# Reshaping a minibinder against an archaeal PIN domain nuclease

The target was a PIN domain nuclease from a Candidatus Pacearchaeota archaeon: MGIGIGTQNRKLCLDTSALIELYTDNEDIVDIVEKRDEICVTPITIFEFGKRKLPLVIIEDINKDHITLTLGYPEIILGLKIFKELVKKGDLINDNDILIGAICIANNVPLLTLNKKHFKKLERFGLKLV

The starting binder, 75 residues long, was: MSERELEPLVERLVPELIAVVRASANQGGVLRGARVYFAMQRFKREYRFTDAEYERLVERYAVAKAEYDAEVAAQ

Predicted starting complex, target first:
């Protein structure tokens, strides 16, 4: 059991809270990010993050390696299905968190967030939290 | 600070930012962006840039970054 392939490529998606902490040099977040093969963001995360005082040239460079997960029709439909189920259970969370979660679920990428309370409601839909 | 002081400083600091890009060439854009941002914030603190002076550094970096990217793409 002990001898296998030493490492696997592992993607990790950051929500806005985690990206903020990375960009404020939080050592715990930096350590987690440095250990992953690919760091992804969502278009929602980029927009929320970019509304802060961050140079656009930095944001544009984020996307150059195709690490921005797509928000297309399948992700929107999944987000709507999640929204409708949360309304039925009285567990509604904000729209942006639903969409971020749906994107991560559709792409089978775990999410790093400092706001686990809200995103835990998405675990039953397949979201993996770090 | 005066324009006579600011312009030579920006000319010296932008190559340092490009050096960070070059040193981070094999990293993904999120982490590379963070490292450049750390350097920008360090310069802002060290030289006590006003918001306008910081924007000047950022604008000049953006020009230099575009040139760097074009150079890399041509290889």
């Amino acid at each position: 059991m002990g001898i296998g392939i030493g490492t696997q490529n592992r993607k990790l998606c950051l929500d806005t809270s985690a990206l903020i902490e990375l960009y404020t040099d939080n050592e715990d977040i930096v350590d987690i990010v440095e250990k992953r093969d690919e760091i992804c963001v969502t278009p929602i995360t980029i927009f929320e993050f970019g509304k802060r005082k961050l140079p656009l040239v930095i944001i544009e460079d984020i996307n150059k390696d195709h690490i921005t997960l797509t928000l297309g029709y399948p992700e929107i439909i999944l987000g709507l299905k999640i929204f409708k189920e949360l309304v039925k259970k009285g567990d509604l969370i904000n729209d942006n968190d639903i969409l971020i979660g749906a994107i991560c679920i559709a792409n089978n990428v775990p999410l790093l967030t400092l706001n686990k309370k809200h995103f835990k409601k998405l675990e039953r839909f397949g979201l993996k939290l770090v | 600070m005066s324009e006579r002081e600011l312009e030579p400083l920006v000319e010296r600091l932008v190559p340092e930012l490009i050096a960070v890009v070059r040193a981070s060439a094999n990293q993904g854009g999120v982490l590379r962006g963070a490292r450049v941002y750390f350097a920008m914030q360090r310069f802002k603190r060290e030289y006590r840039f006003t918001d306008a002076e910081y924007e000047r550094l950022v604008e000049r970096y953006a020009v230099a970054k575009a040139e760097y990217d074009a150079e890399v793409a041509a290889q």

Let's begin with the site, a largely helical surface where hydrophobic side chains lie among acidic ones. The binder's second helix rested on target Tyr23, Ile39, Ile58 and Ile67, with salt bridges to Glu34, Asp61 and Asp65. Its third helix covered target Pro55 and Val57.

All the structures and outcomes here are model predictions, untested by experiment. Each round mutated the best design so far, which we'll call the reference.

## 1. p.Gly28Asp/p.Gly33Met/p.Arg35His/p.Lys65Glu

The binder bearing these mutations was predicted to fall far short of the starting reference. It could not be placed reliably on the target. Binder Arg35 and Lys65 had paired with target Glu34 and Asp61, so removing cations while adding acids may have hurt, as may the new bulk at 33.

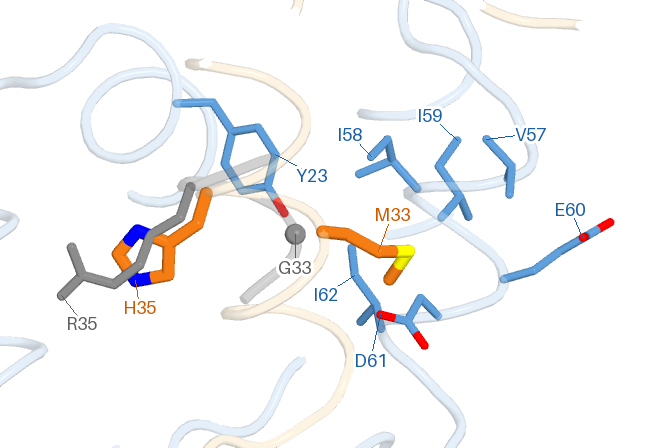
Here p.Gly33Met/p.Arg35His is laid onto the earlier pose, with old side chains gray, new ones orange, and target residues, including Tyr23, Ile58 and Asp61, blue. These views use one predicted model apiece and draw its polar contacts as dashes; a bond that most other predictions lack is treated as absent in the text.

## 2. p.Ala62Glu

When p.Ala62Glu was introduced, predicted binding weakened. Like alanine, this third-helix glutamate touched target Val57, but it also approached target Glu60. Charge repulsion, extra size or both could explain the loss.

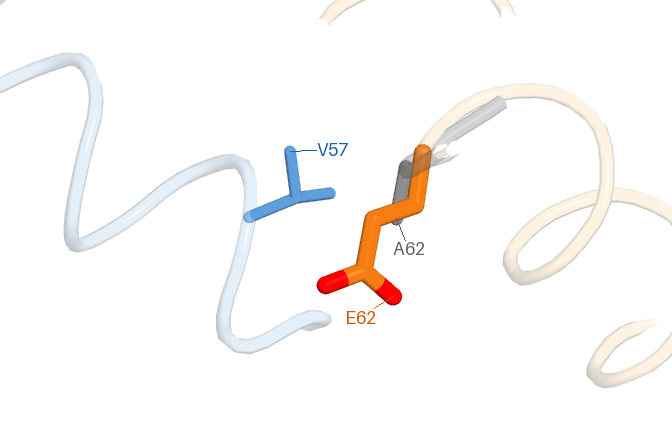
This is p.Ala62Glu beside target Val57.

## 3. p.Arg32His/p.Gly33Ser/p.Ala34Leu/p.Phe38Ile

For this variant, expected binding was far weaker than the reference's. No dependable arrangement emerged. Binder Arg32 had bridged to target Asp61 and Asp65, while binder Ala34 and Phe38 had rested on target Tyr23. With all these disturbed together, we can't assign blame.

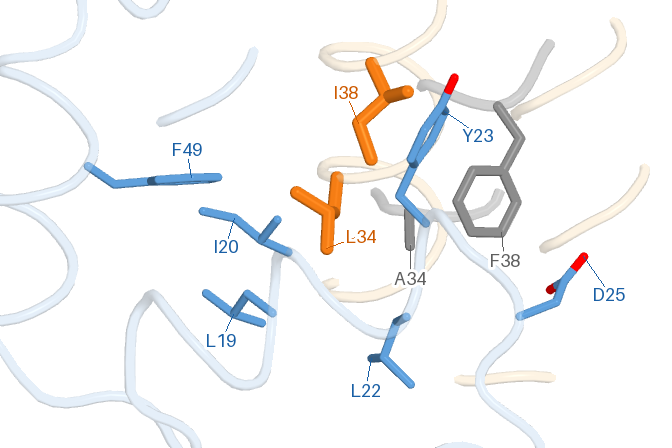
We see p.Ala34Leu/p.Phe38Ile near target Leu22, Tyr23 and Asp25.

## 4. p.Val30Leu

Binding was modelled for p.Val30Leu, and the result was a gain, making this the reference. Early in the second helix, valine had touched target Ile39 and Ile67. Leucine met Leu19, Leu22 and Ile62 instead, keeping the backbone hydrogen bond to target Tyr23. The longer side chain presumably filled this hydrophobic patch better, outweighing the loss of binder Arg32's salt bridge to target Asp65.

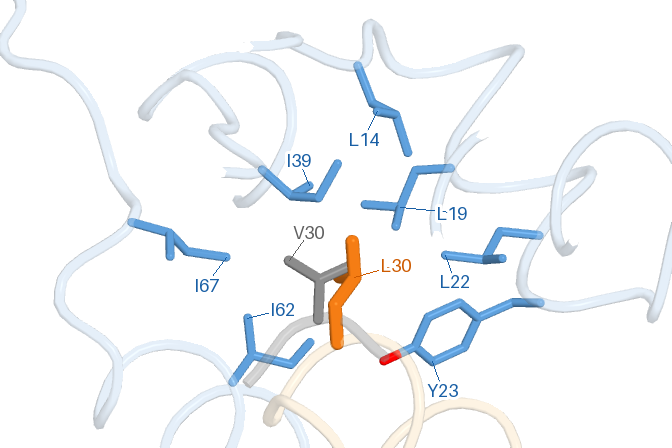
Here p.Val30Leu sits among target Leu19, Leu22, Ile39 and Ile62.

## 5. p.Leu30Ile/p.Leu31Met/p.Tyr61Gly/p.Lys65His

The binder bearing this set greatly underperformed the reference in the prediction. Its position on the target was uncertain. Glycine removed a ring that had covered target Val57 and may have loosened the third helix, while histidine would pair less readily than lysine with target Asp61. Neither effect was isolated.

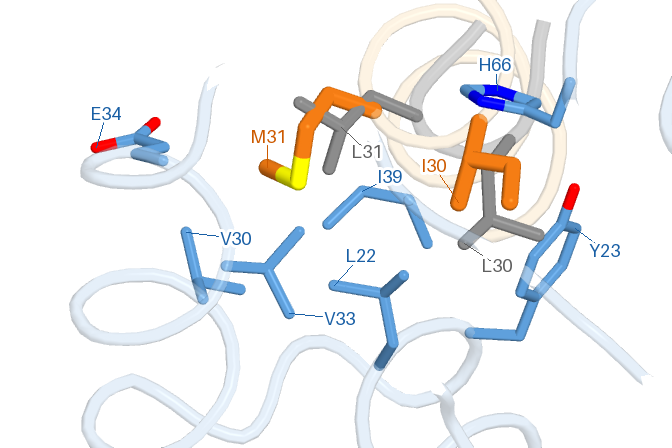
This is p.Leu30Ile/p.Leu31Met with target Leu22, Val33 and Ile39.

## 6. p.Asp51Ser/p.Tyr54Trp/p.Val58Pro/p.Asp69Asn

When these third-helix mutations were introduced, predicted binding weakened sharply. No trustworthy complex resulted. Binder Val58 had leaned on target Pro55, and binder Asp69 had paired with target Lys64. Proline, which interrupts helical hydrogen bonding, is a plausible but unproven culprit.

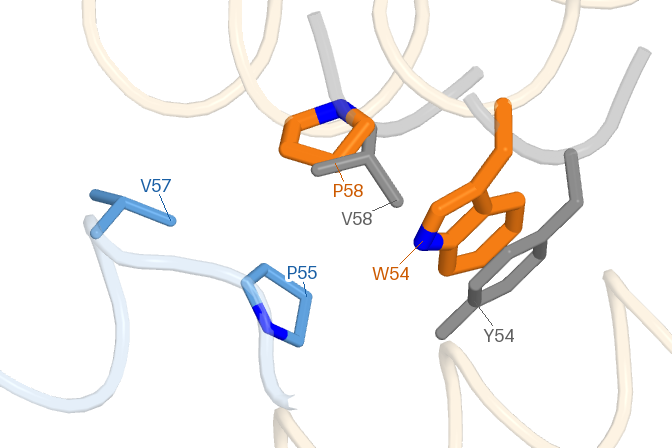
We see p.Tyr54Trp/p.Val58Pro beside target Pro55 and Val57.

## 7. p.Leu31Met/p.Ala34Lys/p.Phe38Leu/p.Lys65Tyr

For this variant, expected binding was stronger, and it became the reference. Binder residue 31 moved from target Val33 and Glu34 to Leu22. Binder Lys34 kept alanine's contacts with target Tyr23, adding Leu22 and a salt bridge to Asp25, while binder Leu38 only brushed the surface phenylalanine had covered.

On the third helix, Tyr65 hydrogen-bonded to target Asp61 and Lys64. That traded away a salt bridge but removed a positive charge from beside Lys64. Any of these changes could have contributed.

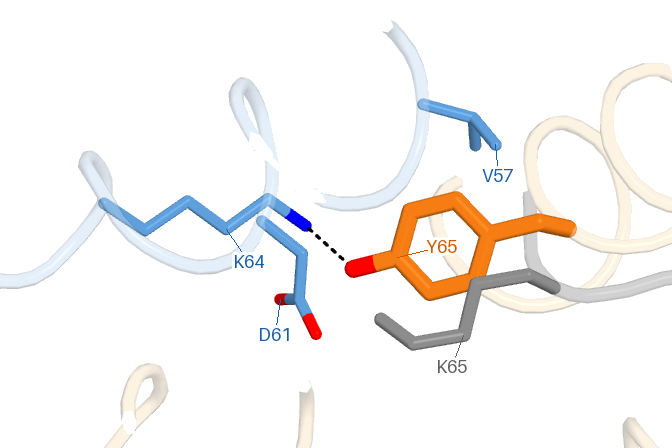
Here p.Lys65Tyr appears with target Val57, Asp61 and Lys64.

## 8. p.Val21Leu

Binding was modelled for p.Val21Leu, and the result was a gain that was carried forward. This first-helix position went from no consistent contact to merely grazing target Asp61, which explains little. The effect may have been indirect: binder Leu30 picked up target Leu19 and Val41, and binder Arg32 hydrogen-bonded to target Asp61's backbone, although binder Tyr65 let go of target Lys64.

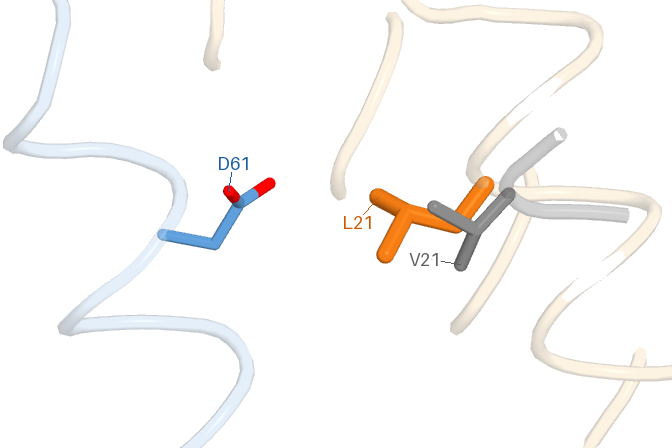
This is p.Val21Leu near target Asp61.

## 9. p.Gly28Arg/p.Leu30Ile/p.Met40Ile

The binder bearing these mutations was predicted to outperform the reference, and replaced it. Where glycine had offered no side chain, loop residue Arg28 hydrogen-bonded to the backbone of target Val33 and Arg36. Binder Ile30 kept target Leu19, Ile39 and Ile67 but dropped Val41 and Ile62, and binder Ile40 largely withdrew from target Ile58. Elsewhere, binder Tyr37 gained target Phe49. It is tempting to credit arginine, but it did not arrive alone.

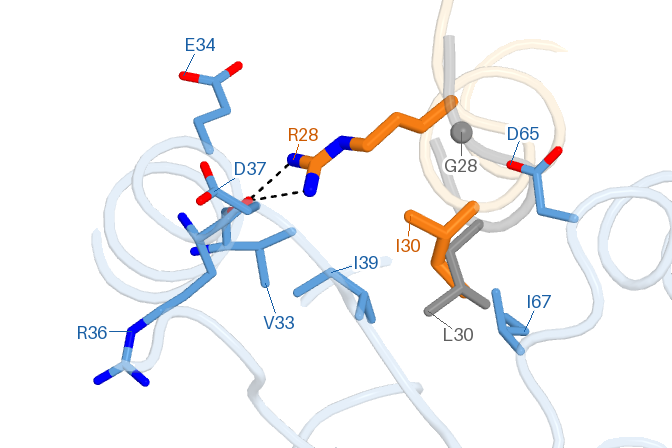
We see p.Gly28Arg/p.Leu30Ile with target Val33, Arg36, Ile39 and Ile67.

## 10. p.Leu21Val

When p.Leu21Val restored the original residue, predicted binding weakened greatly. Valine made no lasting contact, and binder Arg32 lost its bond to target Asp61's backbone. Binder Val36 and Tyr37 also released target Ile58 and Phe49, respectively. We can infer that Leu21 helped position the second helix.

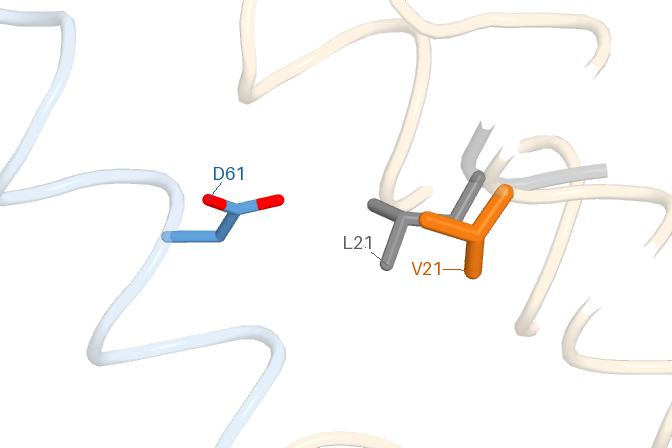
Here p.Leu21Val appears near target Asp61.

## 11. p.Tyr65Lys

For p.Tyr65Lys, expected binding was weaker than the reference's. Lysine still touched target Val57, but replaced tyrosine's packing and hydrogen bond at Asp61 with a salt bridge. Binder Arg32 again lost its bond to the target backbone. Apparently a broad ring with a hydroxyl suited this spot better than a flexible cation.

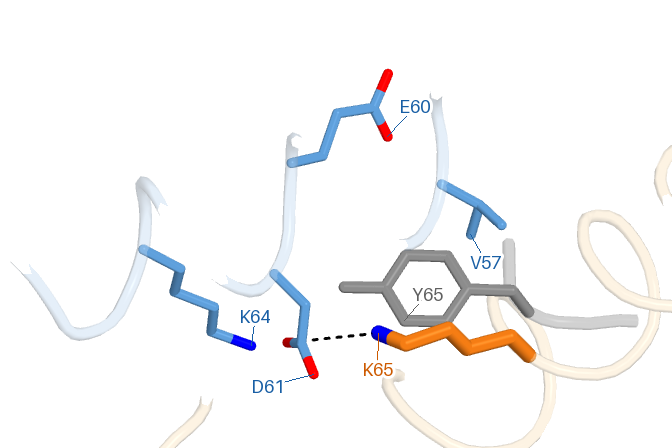
This is p.Tyr65Lys beside target Val57, Asp61 and Lys64.

## 12. p.Arg28Tyr/p.Arg32Lys/p.Ile40Glu

Binding was modelled for this combination, and the result was a large loss. No convincing placement was found. Both binder arginines had hydrogen-bonded to the target backbone, which their replacements may have failed to do. Glutamate also brought charge to a position near hydrophobic target Pro55 and Ile58.

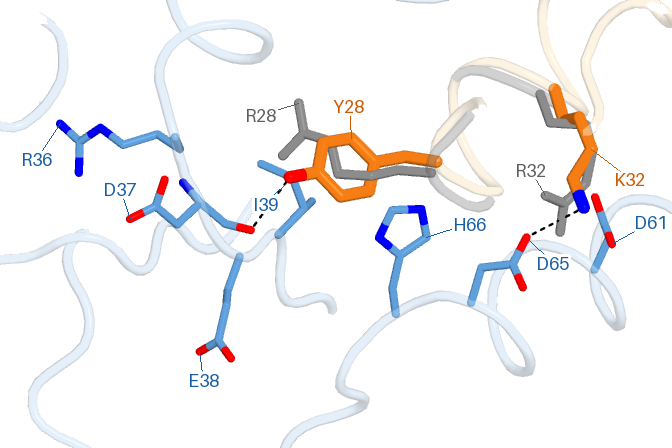
We see p.Arg28Tyr/p.Arg32Lys with target Arg36, Asp61 and Asp65.

## 13. p.Ile30Trp/p.Lys34Met/p.Asp69Gln

The binder bearing these mutations was predicted to do far worse than the reference. Its new contacts could not be established. Tryptophan may have been too large for isoleucine's hydrophobic niche, and the other mutations removed the charged partners of target Asp25 and Lys64.

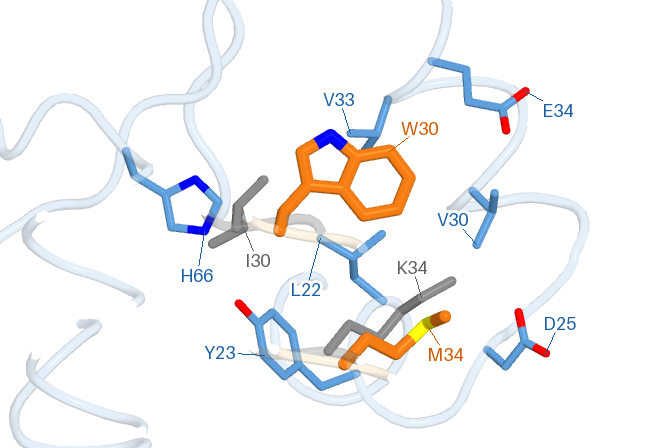
Here p.Ile30Trp/p.Lys34Met appears with target Leu22, Tyr23 and Asp25.

## 14. p.Ala62Trp

When p.Ala62Trp was introduced, predicted binding fell steeply. Tryptophan kept target Val57 and added Leu56, yet binder Arg32 lost target Asp61's backbone and binder Tyr37 lost target Phe49. Taken with the glutamate result, this suggests that a small residue here let the helices seat properly.

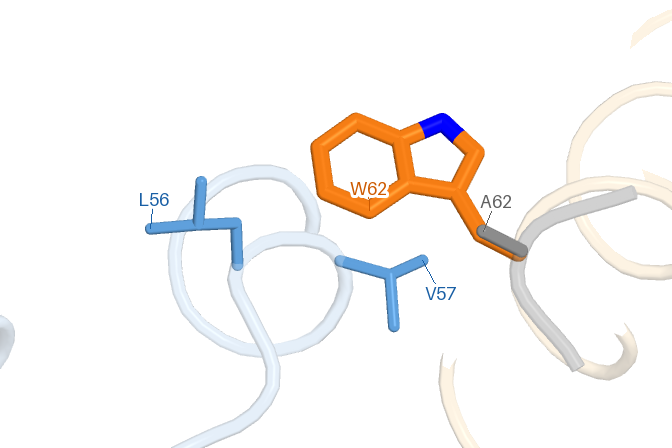
This is p.Ala62Trp beside target Leu56 and Val57.

## 15. p.Lys34Arg

For p.Lys34Arg, expected binding was on par with the reference's, so lysine stayed. Arginine still lay against target Leu22 and Tyr23, but exchanged the Asp25 salt bridge for hydrogen bonds to the backbone of Leu22 and Thr24. That particular bridge therefore seemed replaceable.

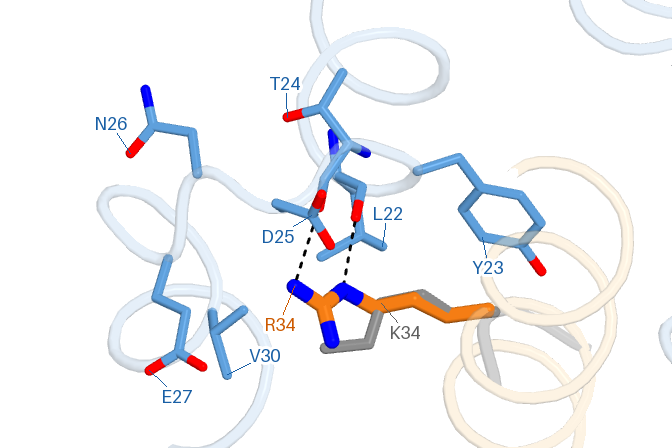
We see p.Lys34Arg with target Leu22, Tyr23, Thr24 and Asp25.

## 16. p.Arg28Met/p.Lys34Glu/p.Leu38Phe/p.Glu55Val

Binding was modelled for this set, and the result was a heavy loss. Binder Met28 touched target Val33 and Ile39 without arginine's hydrogen bonds, and binder Glu34 faced a like charge in target Asp25. These seem the likeliest causes, since binder residue 38 still touched Asp25 and residue 55 stayed off the interface.

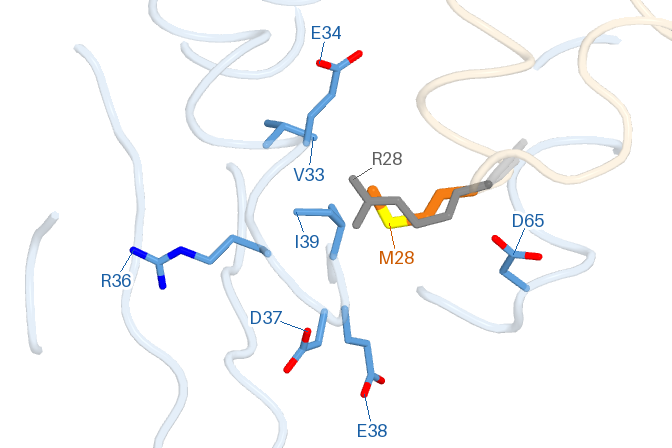
Here p.Arg28Met appears with target Val33, Arg36 and Ile39.

## 17. p.Arg28Gly/p.Ile30Val/p.Lys34Ala

The binder bearing these reversions was predicted to underperform the reference by a wide margin. Glycine lost the bonds to target Val33 and Arg36, valine lost target Leu19 and Ile67, and alanine lost target Leu22 and Asp25. Salt bridges to target Glu34 and Asp65 returned but apparently could not compensate.

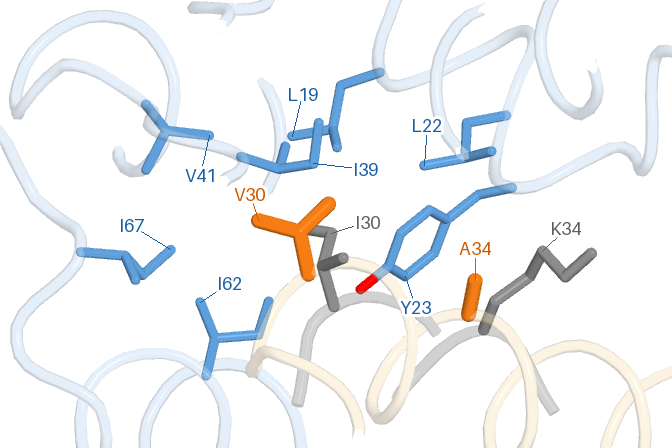
This is p.Ile30Val/p.Lys34Ala among target Leu19, Tyr23, Ile39 and Ile67.

## What this target asks of a binder

The best design came from round 9 and was predicted to be far better than the start: MSERELEPLVERLVPELIAVLRASANQRGIMRGKRVYLAIQRFKREYRFTDAEYERLVERYAVAYAEYDAEVAAQ

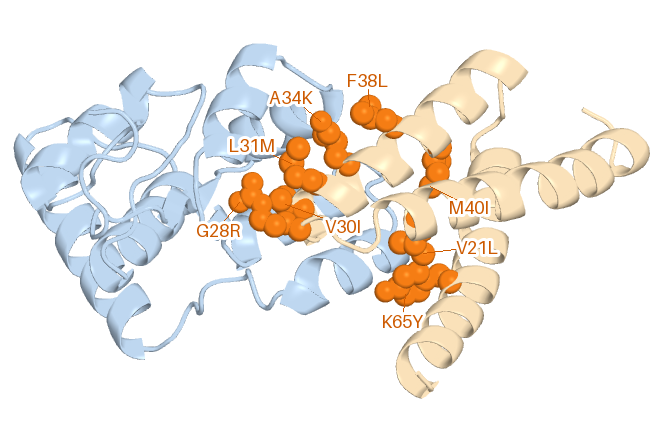
The whole complex shows the target in pale blue, the binder in pale orange, and side chains changed from the start as orange spheres.

It carried p.Val21Leu/p.Gly28Arg/p.Val30Ile/p.Leu31Met/p.Ala34Lys/p.Phe38Leu/p.Met40Ile/p.Lys65Tyr, although the mutations at 28, 31, 38 and 40 were never tested alone.

So what should we take away? The predictions favor a hydrophobic center on the binder's second helix: leucine or isoleucine at 30 beside target Leu19, with binder Tyr37 spread across target Tyr23, Phe49 and Ile58. Around it, they favor long, positively charged hydrogen-bond donors, with arginine at 28 and 32 and lysine or arginine at 34. They also favor leucine at 21 as apparent support, alanine at 62, and tyrosine at 65 against target Val57 and Asp61.

They argue against shortening Leu21 or enlarging Ala62. Less directly, since the evidence came from combined mutations, they discourage acids facing target Asp25 or Asp61, a very bulky residue at 30, and proline or glycine within the third helix.